User: The target is a peptidase inhibitor from Streptomyces: MLKKIKRTAVALALATGTLAATVATAQAGELGARQGDYAGCKLGYVCMYQNEADWKAGQPSHRWYEYGAHNVNNQYGTKWVFNNQHSGAKARLCFGYNGANCTGLIINSYTVGVADITPINSIKLYQ

The starting minibinder is: QFYFNFPGLSPEEAAKHFRILQKKYKELKEAGYSKKEIAEKIQELIEEFAKQGYPVEMFEYDVNQ

Folding the sequences together gives this model.
Amino acid sequence: MLKKIKRTAVALALATGTLAATVATAQAGELGARQGDYAGCKLGYVCMYQNEADWKAGQPSHRWYEYGAHNVNNQYGTKWVFNNQHSGAKARLCFGYNGANCTGLIINSYTVGVADITPINSIKLYQ
Amino acid sequence: QFYFNFPGLSPEEAAKHFRILQKKYKELKEAGYSKKEIAEKIQELIEEFAKQGYPVEMFEYDVNQ
Repeated sequence: MLKKIKRTAVALALATGTLAATVATAQAGELGARQGDYAGCKLGYVCMYQNEADWKAGQPSHRWYEYGAHNVNNQYGTKWVFNNQHSGAKARLCFGYNGANCTGLIINSYTVGVADITPINSIKLYQ
Repeated sequence: QFYFNFPGLSPEEAAKHFRILQKKYKELKEAGYSKKEIAEKIQELIEEFAKQGYPVEMFEYDVNQ
């Protein structure tokens, strides 16, 4: 079972929030990452990278397009899984083959997940 | 085991933050902290990243099932 670890954020009500206007942080690459090919992964695909160097170089070892479960074989250690599917589509790490025991990490669109995939035997693409 | 999501980050940004988290994990493990303590300390670092505009989500893998 996967448990998300989050702390409850206590929102501070600030009357002097001049720094709150600092939302201009993601200008350089955010639009490109949301709307097209990115990191060597075509729009609509989920891509897996064997290591950090391959992720940074945009050189995936695996790519998947069709919804449903995709078995992974001989994949051990930490991998980078980039969900470049259209908005709302998800990728989920499954411990069994053919989408069985699909209780692992859920990776939302335009998100890269980093996980030890050794116990993972399939990746499920779905809406 | 900890899994991480890096929503919306560039390849370089995601790799940089993952390296920092991994280094911290190794330091805490070598210092003898329990898994629970490690998770708490890593979550504090994640909250600092979020304050700096770099969202990271951490999940703990439960090996039972």

Where do they meet?

Expert: The binder's first strand pairs with the target's backbone at Val112 and Val114, while its first helix rests against target Tyr38, Glu52, Trp55, Lys56 and Trp80. All structures and effects here are computed, and none is measured.

User: What about histidine in place of binder Glu57, aspartate in place of Glu60 and glutamate in place of Asn64?

Expert: These residues, in the second strand and the following loop, have no stable target contact. The variant is predicted to be harmful. It has no reliable pose to show why, and the start remains the parent, the best design so far.

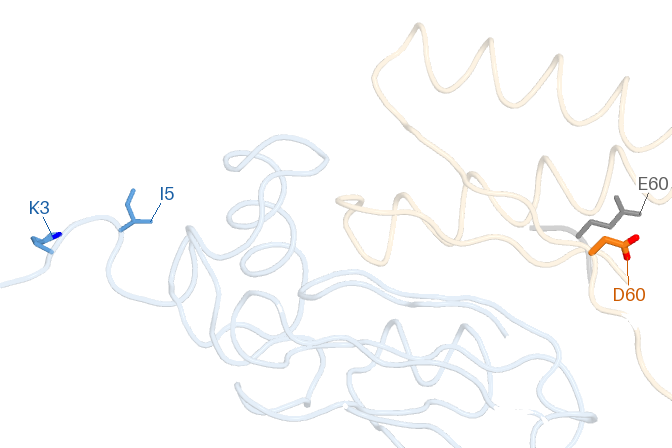
Aspartate in place of binder Glu60 near target Lys3 and Ile5, with the old side chain gray, the new one orange and target residues blue. In every panel, a dashed line is a polar contact in that particular model; the discussion ignores those that don't recur across predictions.

User: And tryptophan in place of binder Tyr3?

Expert: This first-strand tyrosine lies against target Leu105 and Ala115 and hydrogen-bonds to the Asp116 backbone. The mutation is predicted to be very helpful, giving a new parent. In a shifted pose, tryptophan keeps those contacts and adds target Leu93, Phe95, Gly104 and Ile120. Its larger ring probably fills this hydrophobic patch better.

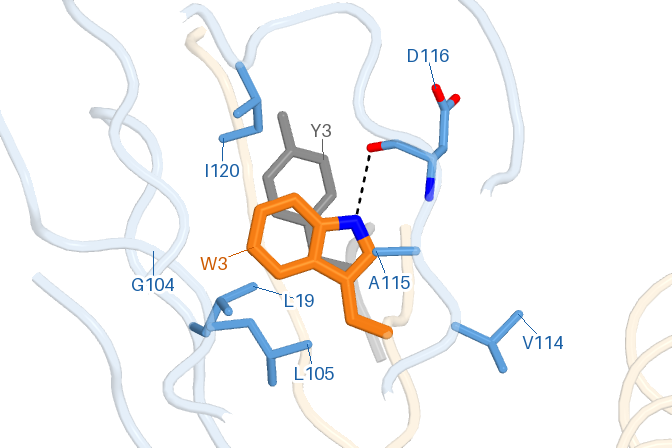
Tryptophan in place of binder Tyr3, with target Leu105, Ala115, Asp116 and Ile120.

User: Threonine in place of binder Phe6, lysine in place of Ala14 and methionine in place of Glu60?

Expert: Phe6 pairs with target Val112 and covers it and Val114. Ala14, in the first helix, grazes target Trp55, Trp80 and Val112, while Glu60 has no lasting partner. The combination is predicted to be very harmful, with no dependable pose. Losing the ring or crowding the helix face could be responsible.

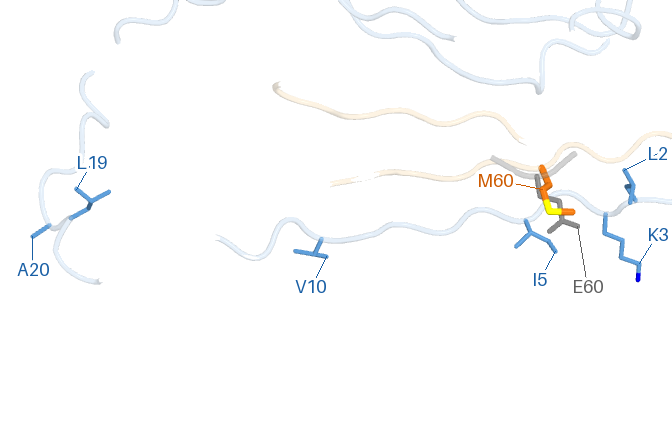
Methionine in place of binder Glu60, with target Leu2, Lys3 and Ile5.

User: What does tryptophan in place of binder Val56 do?

Expert: This loop valine makes no consistent target contact. The mutation is predicted to be very harmful and leaves the binder's placement uncertain. Contacts don't explain it, though the bulk might disturb the binder's fold.

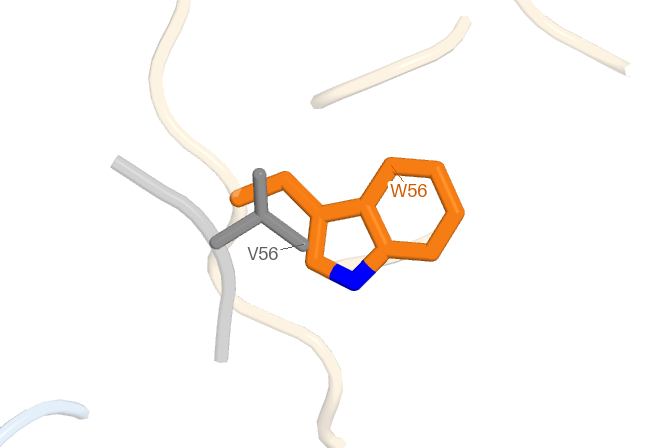
Tryptophan in place of binder Val56, with no target residue close enough to draw.

User: Lysine in place of binder Trp3?

Expert: Trp3 fills the patch around target Leu93, Phe95 and Leu105. Lysine is predicted to be very harmful, and no trustworthy pose emerges. A flexible, charged chain probably suits this greasy surface much less than either aromatic ring.

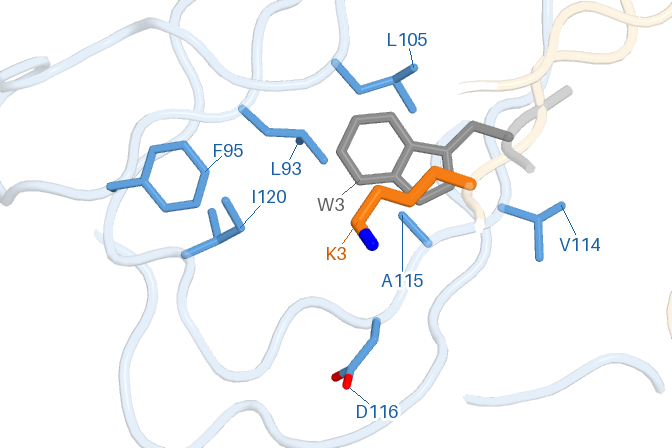
Lysine in place of binder Trp3, with target Leu93, Phe95 and Leu105.

User: Lysine in place of binder Arg19, serine in place of Gln43 and phenylalanine in place of Glu57?

Expert: Arg19, in the first helix, forms a salt bridge with target Glu52. Gln43, in the second helix, and Glu57 lack regular target contacts. Together the mutations are predicted to be very harmful. The pose is unresolved, and no single mutation can be blamed.

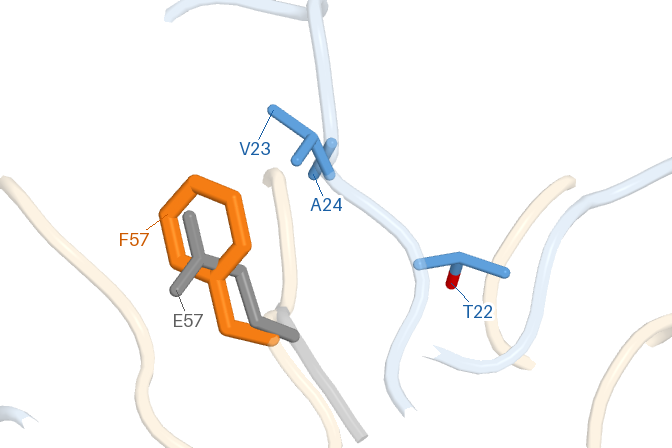
Phenylalanine in place of binder Glu57, overlaid on the parent's pose, with target Thr22, Val23 and Ala24.

User: How about glutamate in place of binder Tyr61?

Expert: This loop tyrosine brushes target Asp116 and Pro119. The swap is predicted to be harmless but no gain, so the parent stays. Glutamate grazes target Met1, Leu2, Phe95 and Pro119 in a shifted pose. Binder Trp3 loses its hydrogen bond and binder Val63 leaves target Pro119, suggesting that neither contact is essential.

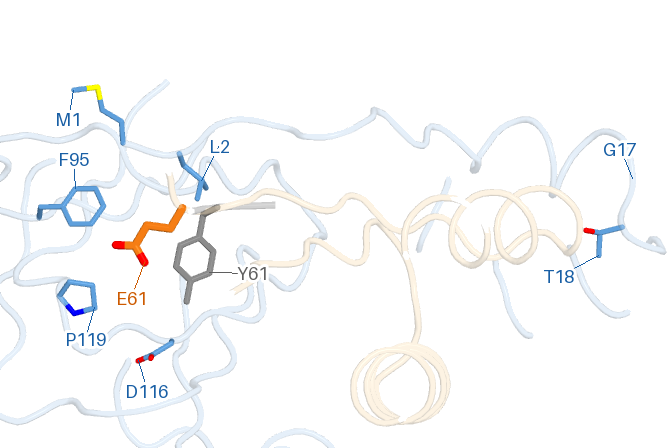
Glutamate in place of binder Tyr61, with target Phe95, Asp116 and Pro119.

User: Alanine in place of binder Asn5?

Expert: From the first strand, Asn5 contacts target Leu105 and Thr111 and hydrogen-bonds to the Ile106 backbone. Trimming it is predicted to be harmful. The pose moves, bringing binder Tyr61 against target Pro119, but alanine only skims target Thr111, Val112 and Gly113. The lost bond and packing probably account for the cost.

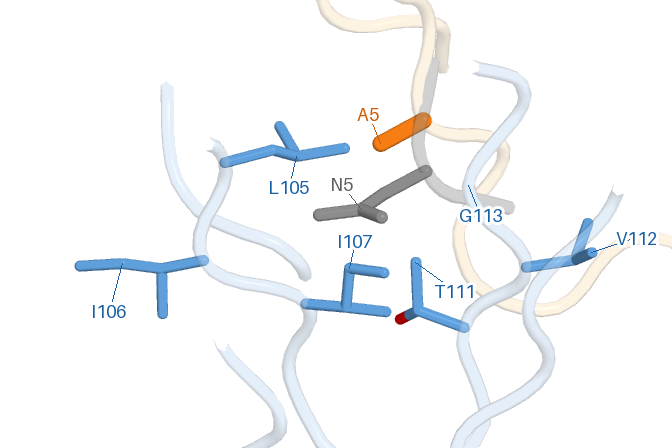
Alanine in place of binder Asn5, with target Leu105, Ile106 and Thr111.

User: Tyrosine in place of binder Pro11?

Expert: Pro11 begins the first helix, against target Tyr38, Trp55 and Lys56, with a backbone hydrogen bond to Trp55. Tyrosine is predicted to be harmful. The repositioned binder gains hydrogen bonds to target Tyr38 and Ala39, but this residue no longer stacks against Trp55. Proline's fit and rigidity may matter more than extra bonds.

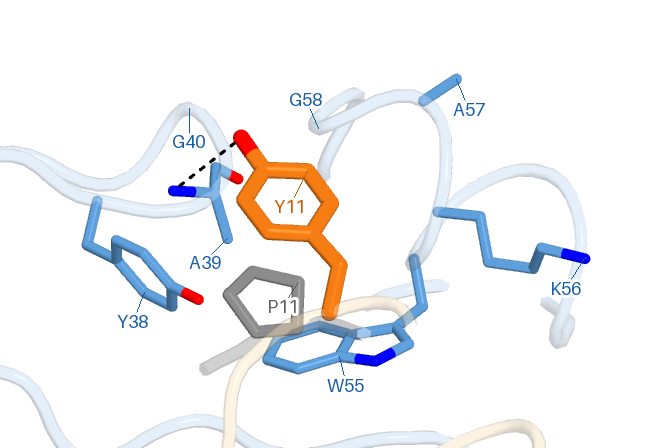
Tyrosine in place of binder Pro11, with target Tyr38, Ala39, Trp55 and Lys56.

User: Isoleucine in place of binder Ala14, leucine in place of Val56 and arginine in place of Phe59?

Expert: Ala14 lightly touches target Trp55, Trp80 and Val112, Val56 has no stable partner, and second-strand Phe59 rests on target Leu105. This variant is predicted to be very harmful, with no reliable pose. Crowding at position 14 would also fit the earlier lysine variant, but neither isolates it.

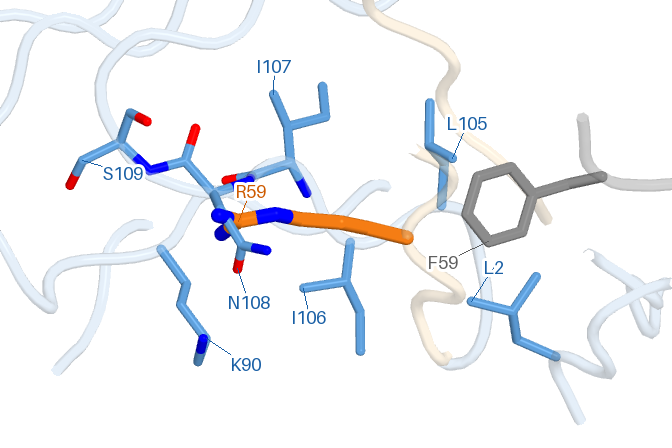
Arginine in place of binder Phe59, overlaid on the parent's pose, with target Leu105, Ile106 and Ile107.

User: Glutamine in place of binder Leu9, proline in place of Val56 and glutamate in place of Met58?

Expert: Leu9, in the loop after the first strand, grazes target Tyr38, and the others make no lasting contact. The set is predicted to be very harmful. Gln9 brushes target Tyr38 and Trp55, and Glu58 brushes target Ile5. As the pose shifts, binder Trp3 loses target Leu93 and its bond to Asp116, and binder Phe59 loses its packing on target Leu105. Any of the mutations might unsettle the fold behind these contacts.

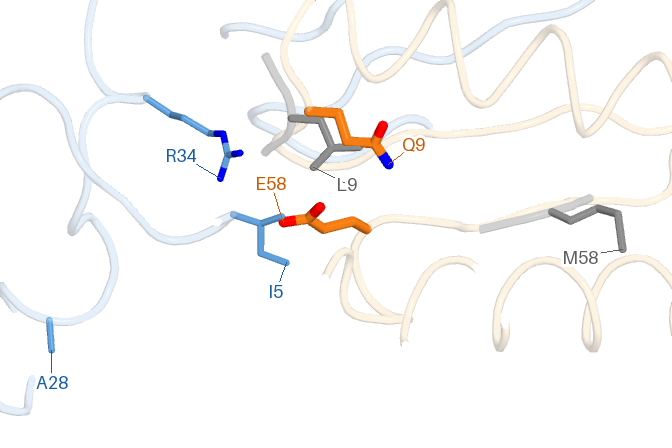
Glutamine in place of binder Leu9 and glutamate in place of Met58, with target Ile5, Ala28 and Arg34.

User: And methionine in place of binder Leu9?

Expert: Leucine only skims target Tyr38. Methionine is predicted to be helpful and is carried forward. It lightly touches target Tyr38 and Trp55, while the pose shifts and binder Trp3 loses target Leu93. These contacts don't explain the gain.

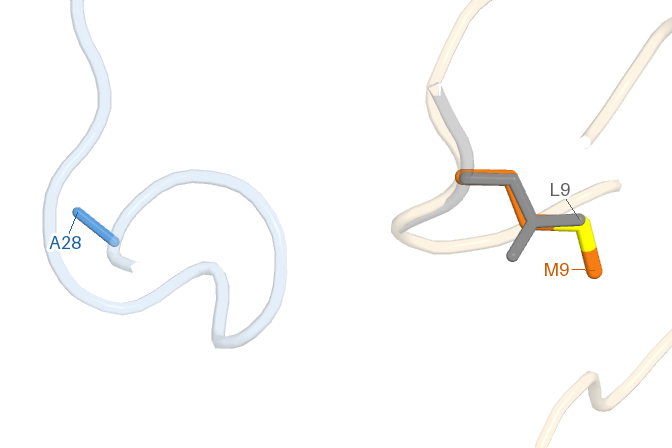
Methionine in place of binder Leu9, with target Ala28.

User: Threonine in place of binder Ser10, aspartate in place of Glu12 and lysine in place of Phe59?

Expert: In this parent, loop residue Ser10 grazes target Tyr38 and Trp55, first-helix Glu12 forms a salt bridge with target Lys56, and Phe59 just reaches target Thr103 and Leu105. The variant is predicted to be helpful and becomes the parent. Thr10 keeps the light contacts, Asp12 loses the bridge, and Lys59 lies against target Gly104 and Leu105. That closer packing may contribute, though its effect isn't isolated.

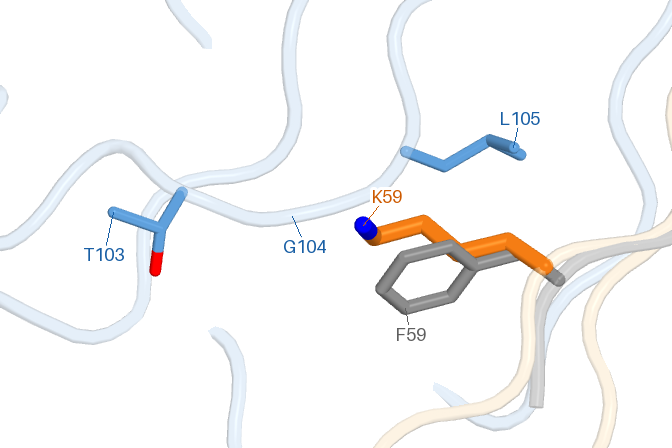
Lysine in place of binder Phe59, with target Thr103, Gly104 and Leu105.

User: Asparagine in place of binder Asp12?

Expert: Asp12 hardly touches target Lys56. The change is predicted to be neutral and isn't kept. Asparagine makes the same faint contact, though binder Pro11 loses its packing against that lysine. Negative charge seems dispensable here.

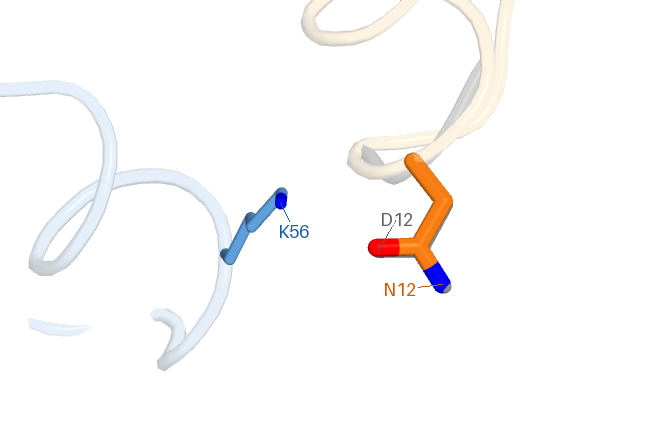
Asparagine in place of binder Asp12, with target Lys56.

User: Histidine in place of binder Asn5, arginine in place of Phe6 and tyrosine in place of Phe18?

Expert: Asn5 bonds to the target's Ile106 backbone, Phe6 covers target Val112 and Val114, and first-helix Phe18 meets target Trp80 and Val114. Changing them together is predicted to be very harmful, leaving no credible pose. Putting charge and polarity against hydrophobic residues is a plausible cause.

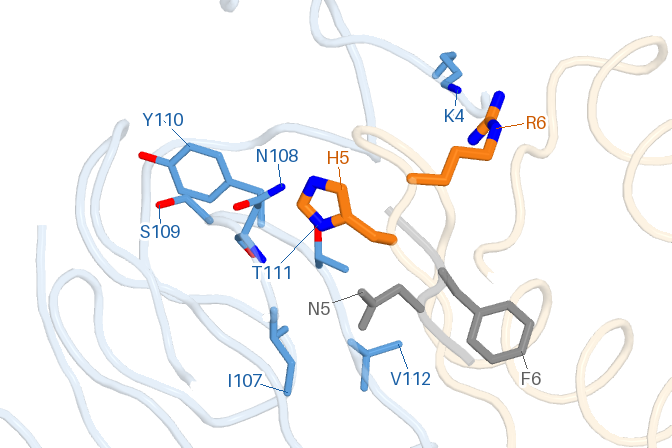
Arginine in place of binder Phe6 and histidine in place of Asn5, overlaid on the parent's pose, with target Ile107, Thr111 and Val112.

User: Asparagine in place of binder Pro7, serine in place of Thr10 and lysine in place of Arg19?

Expert: First-strand Pro7 rests on target Thr111, Thr10 brushes target Tyr38 and Trp55, and Arg19 both packs against target Glu52 and forms a salt bridge with it. The combination is predicted to be harmful. Asn7 hydrogen-bonds to target Thr111, and Ser10 keeps the faint contacts. Lys19 retains the bridge but loses the packing and sits near target Lys56. Reduced packing or charge repulsion may be the cost.

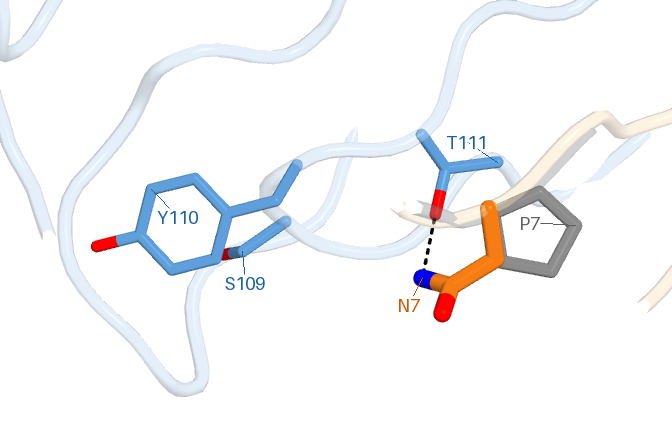
Asparagine in place of binder Pro7, with target Ser109, Tyr110 and Thr111.

User: What about tyrosine in place of binder Phe4?

Expert: Phe4 pairs with target Val114, backbone to backbone. Tyrosine is predicted to be harmless, about level with the parent, which stays. The pairing persists, so the added hydroxyl probably matters little.

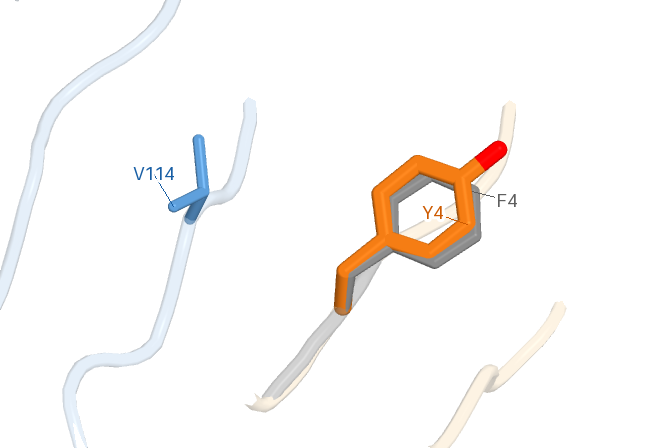
Tyrosine in place of binder Phe4, with target Val114.

User: Lysine in place of binder Met9?

Expert: Met9 grazes target Tyr38 and Trp55. This mutation is predicted to be very harmful. Lysine still brushes target Tyr38, so contacts explain little. Taken with the glutamine variant, it suggests that this loop prefers a nonpolar residue, perhaps to hold its shape.

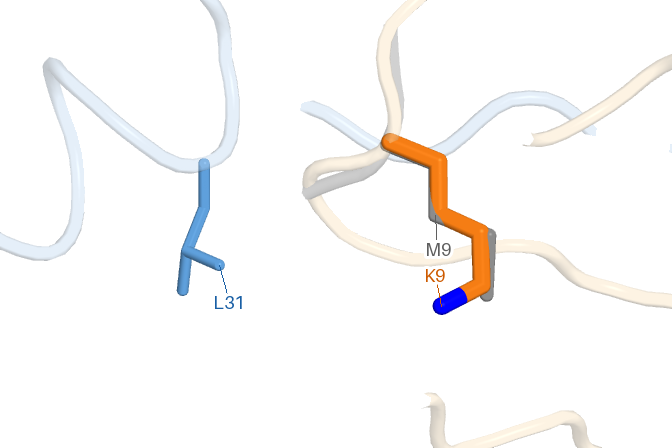
Lysine in place of binder Met9, with target Leu31.

User: Which design is best overall?

Expert: It carries Trp3, Met9, Thr10, Asp12 and Lys59, and is predicted to be far better than the start: QFWFNFPGMTPDEAAKHFRILQKKYKELKEAGYSKKEIAEKIQELIEEFAKQGYPVEMKEYDVNQ

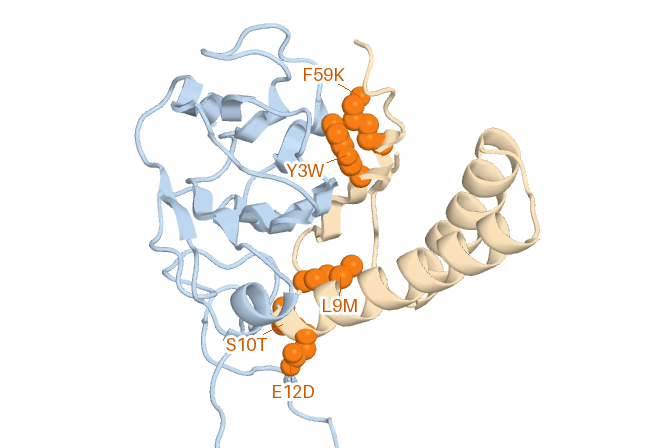
The whole final complex, with the target pale blue, the binder pale orange and side chains that differ from the start as orange spheres.

User: What does this target want from a binder?

Expert: The predictions favor a binder whose backbone at positions 4, 6 and 8 pairs with target Val114, Val112 and Tyr110. The clearest side-chain preferences are a large aromatic at 3 for the patch around target Leu105, asparagine at 5 to reach the target's backbone, nonpolar methionine at 9, and proline at 11 against target Trp55.

Binder Phe6 and Phe18 cover hydrophobic surface, Arg19 pairs with target Glu52, and Lys59 lies on target Leu105, though support for these comes only from combined mutations. Binder Glu13 and Tyr54 also engage target Lys3 in the final model, while positions 4, 12 and 61 tolerate some change.

The predictions disfavor lysine at 3 or 9, trimming 5, and bulky rings at 11 or 56, and they hint that 14 should stay small.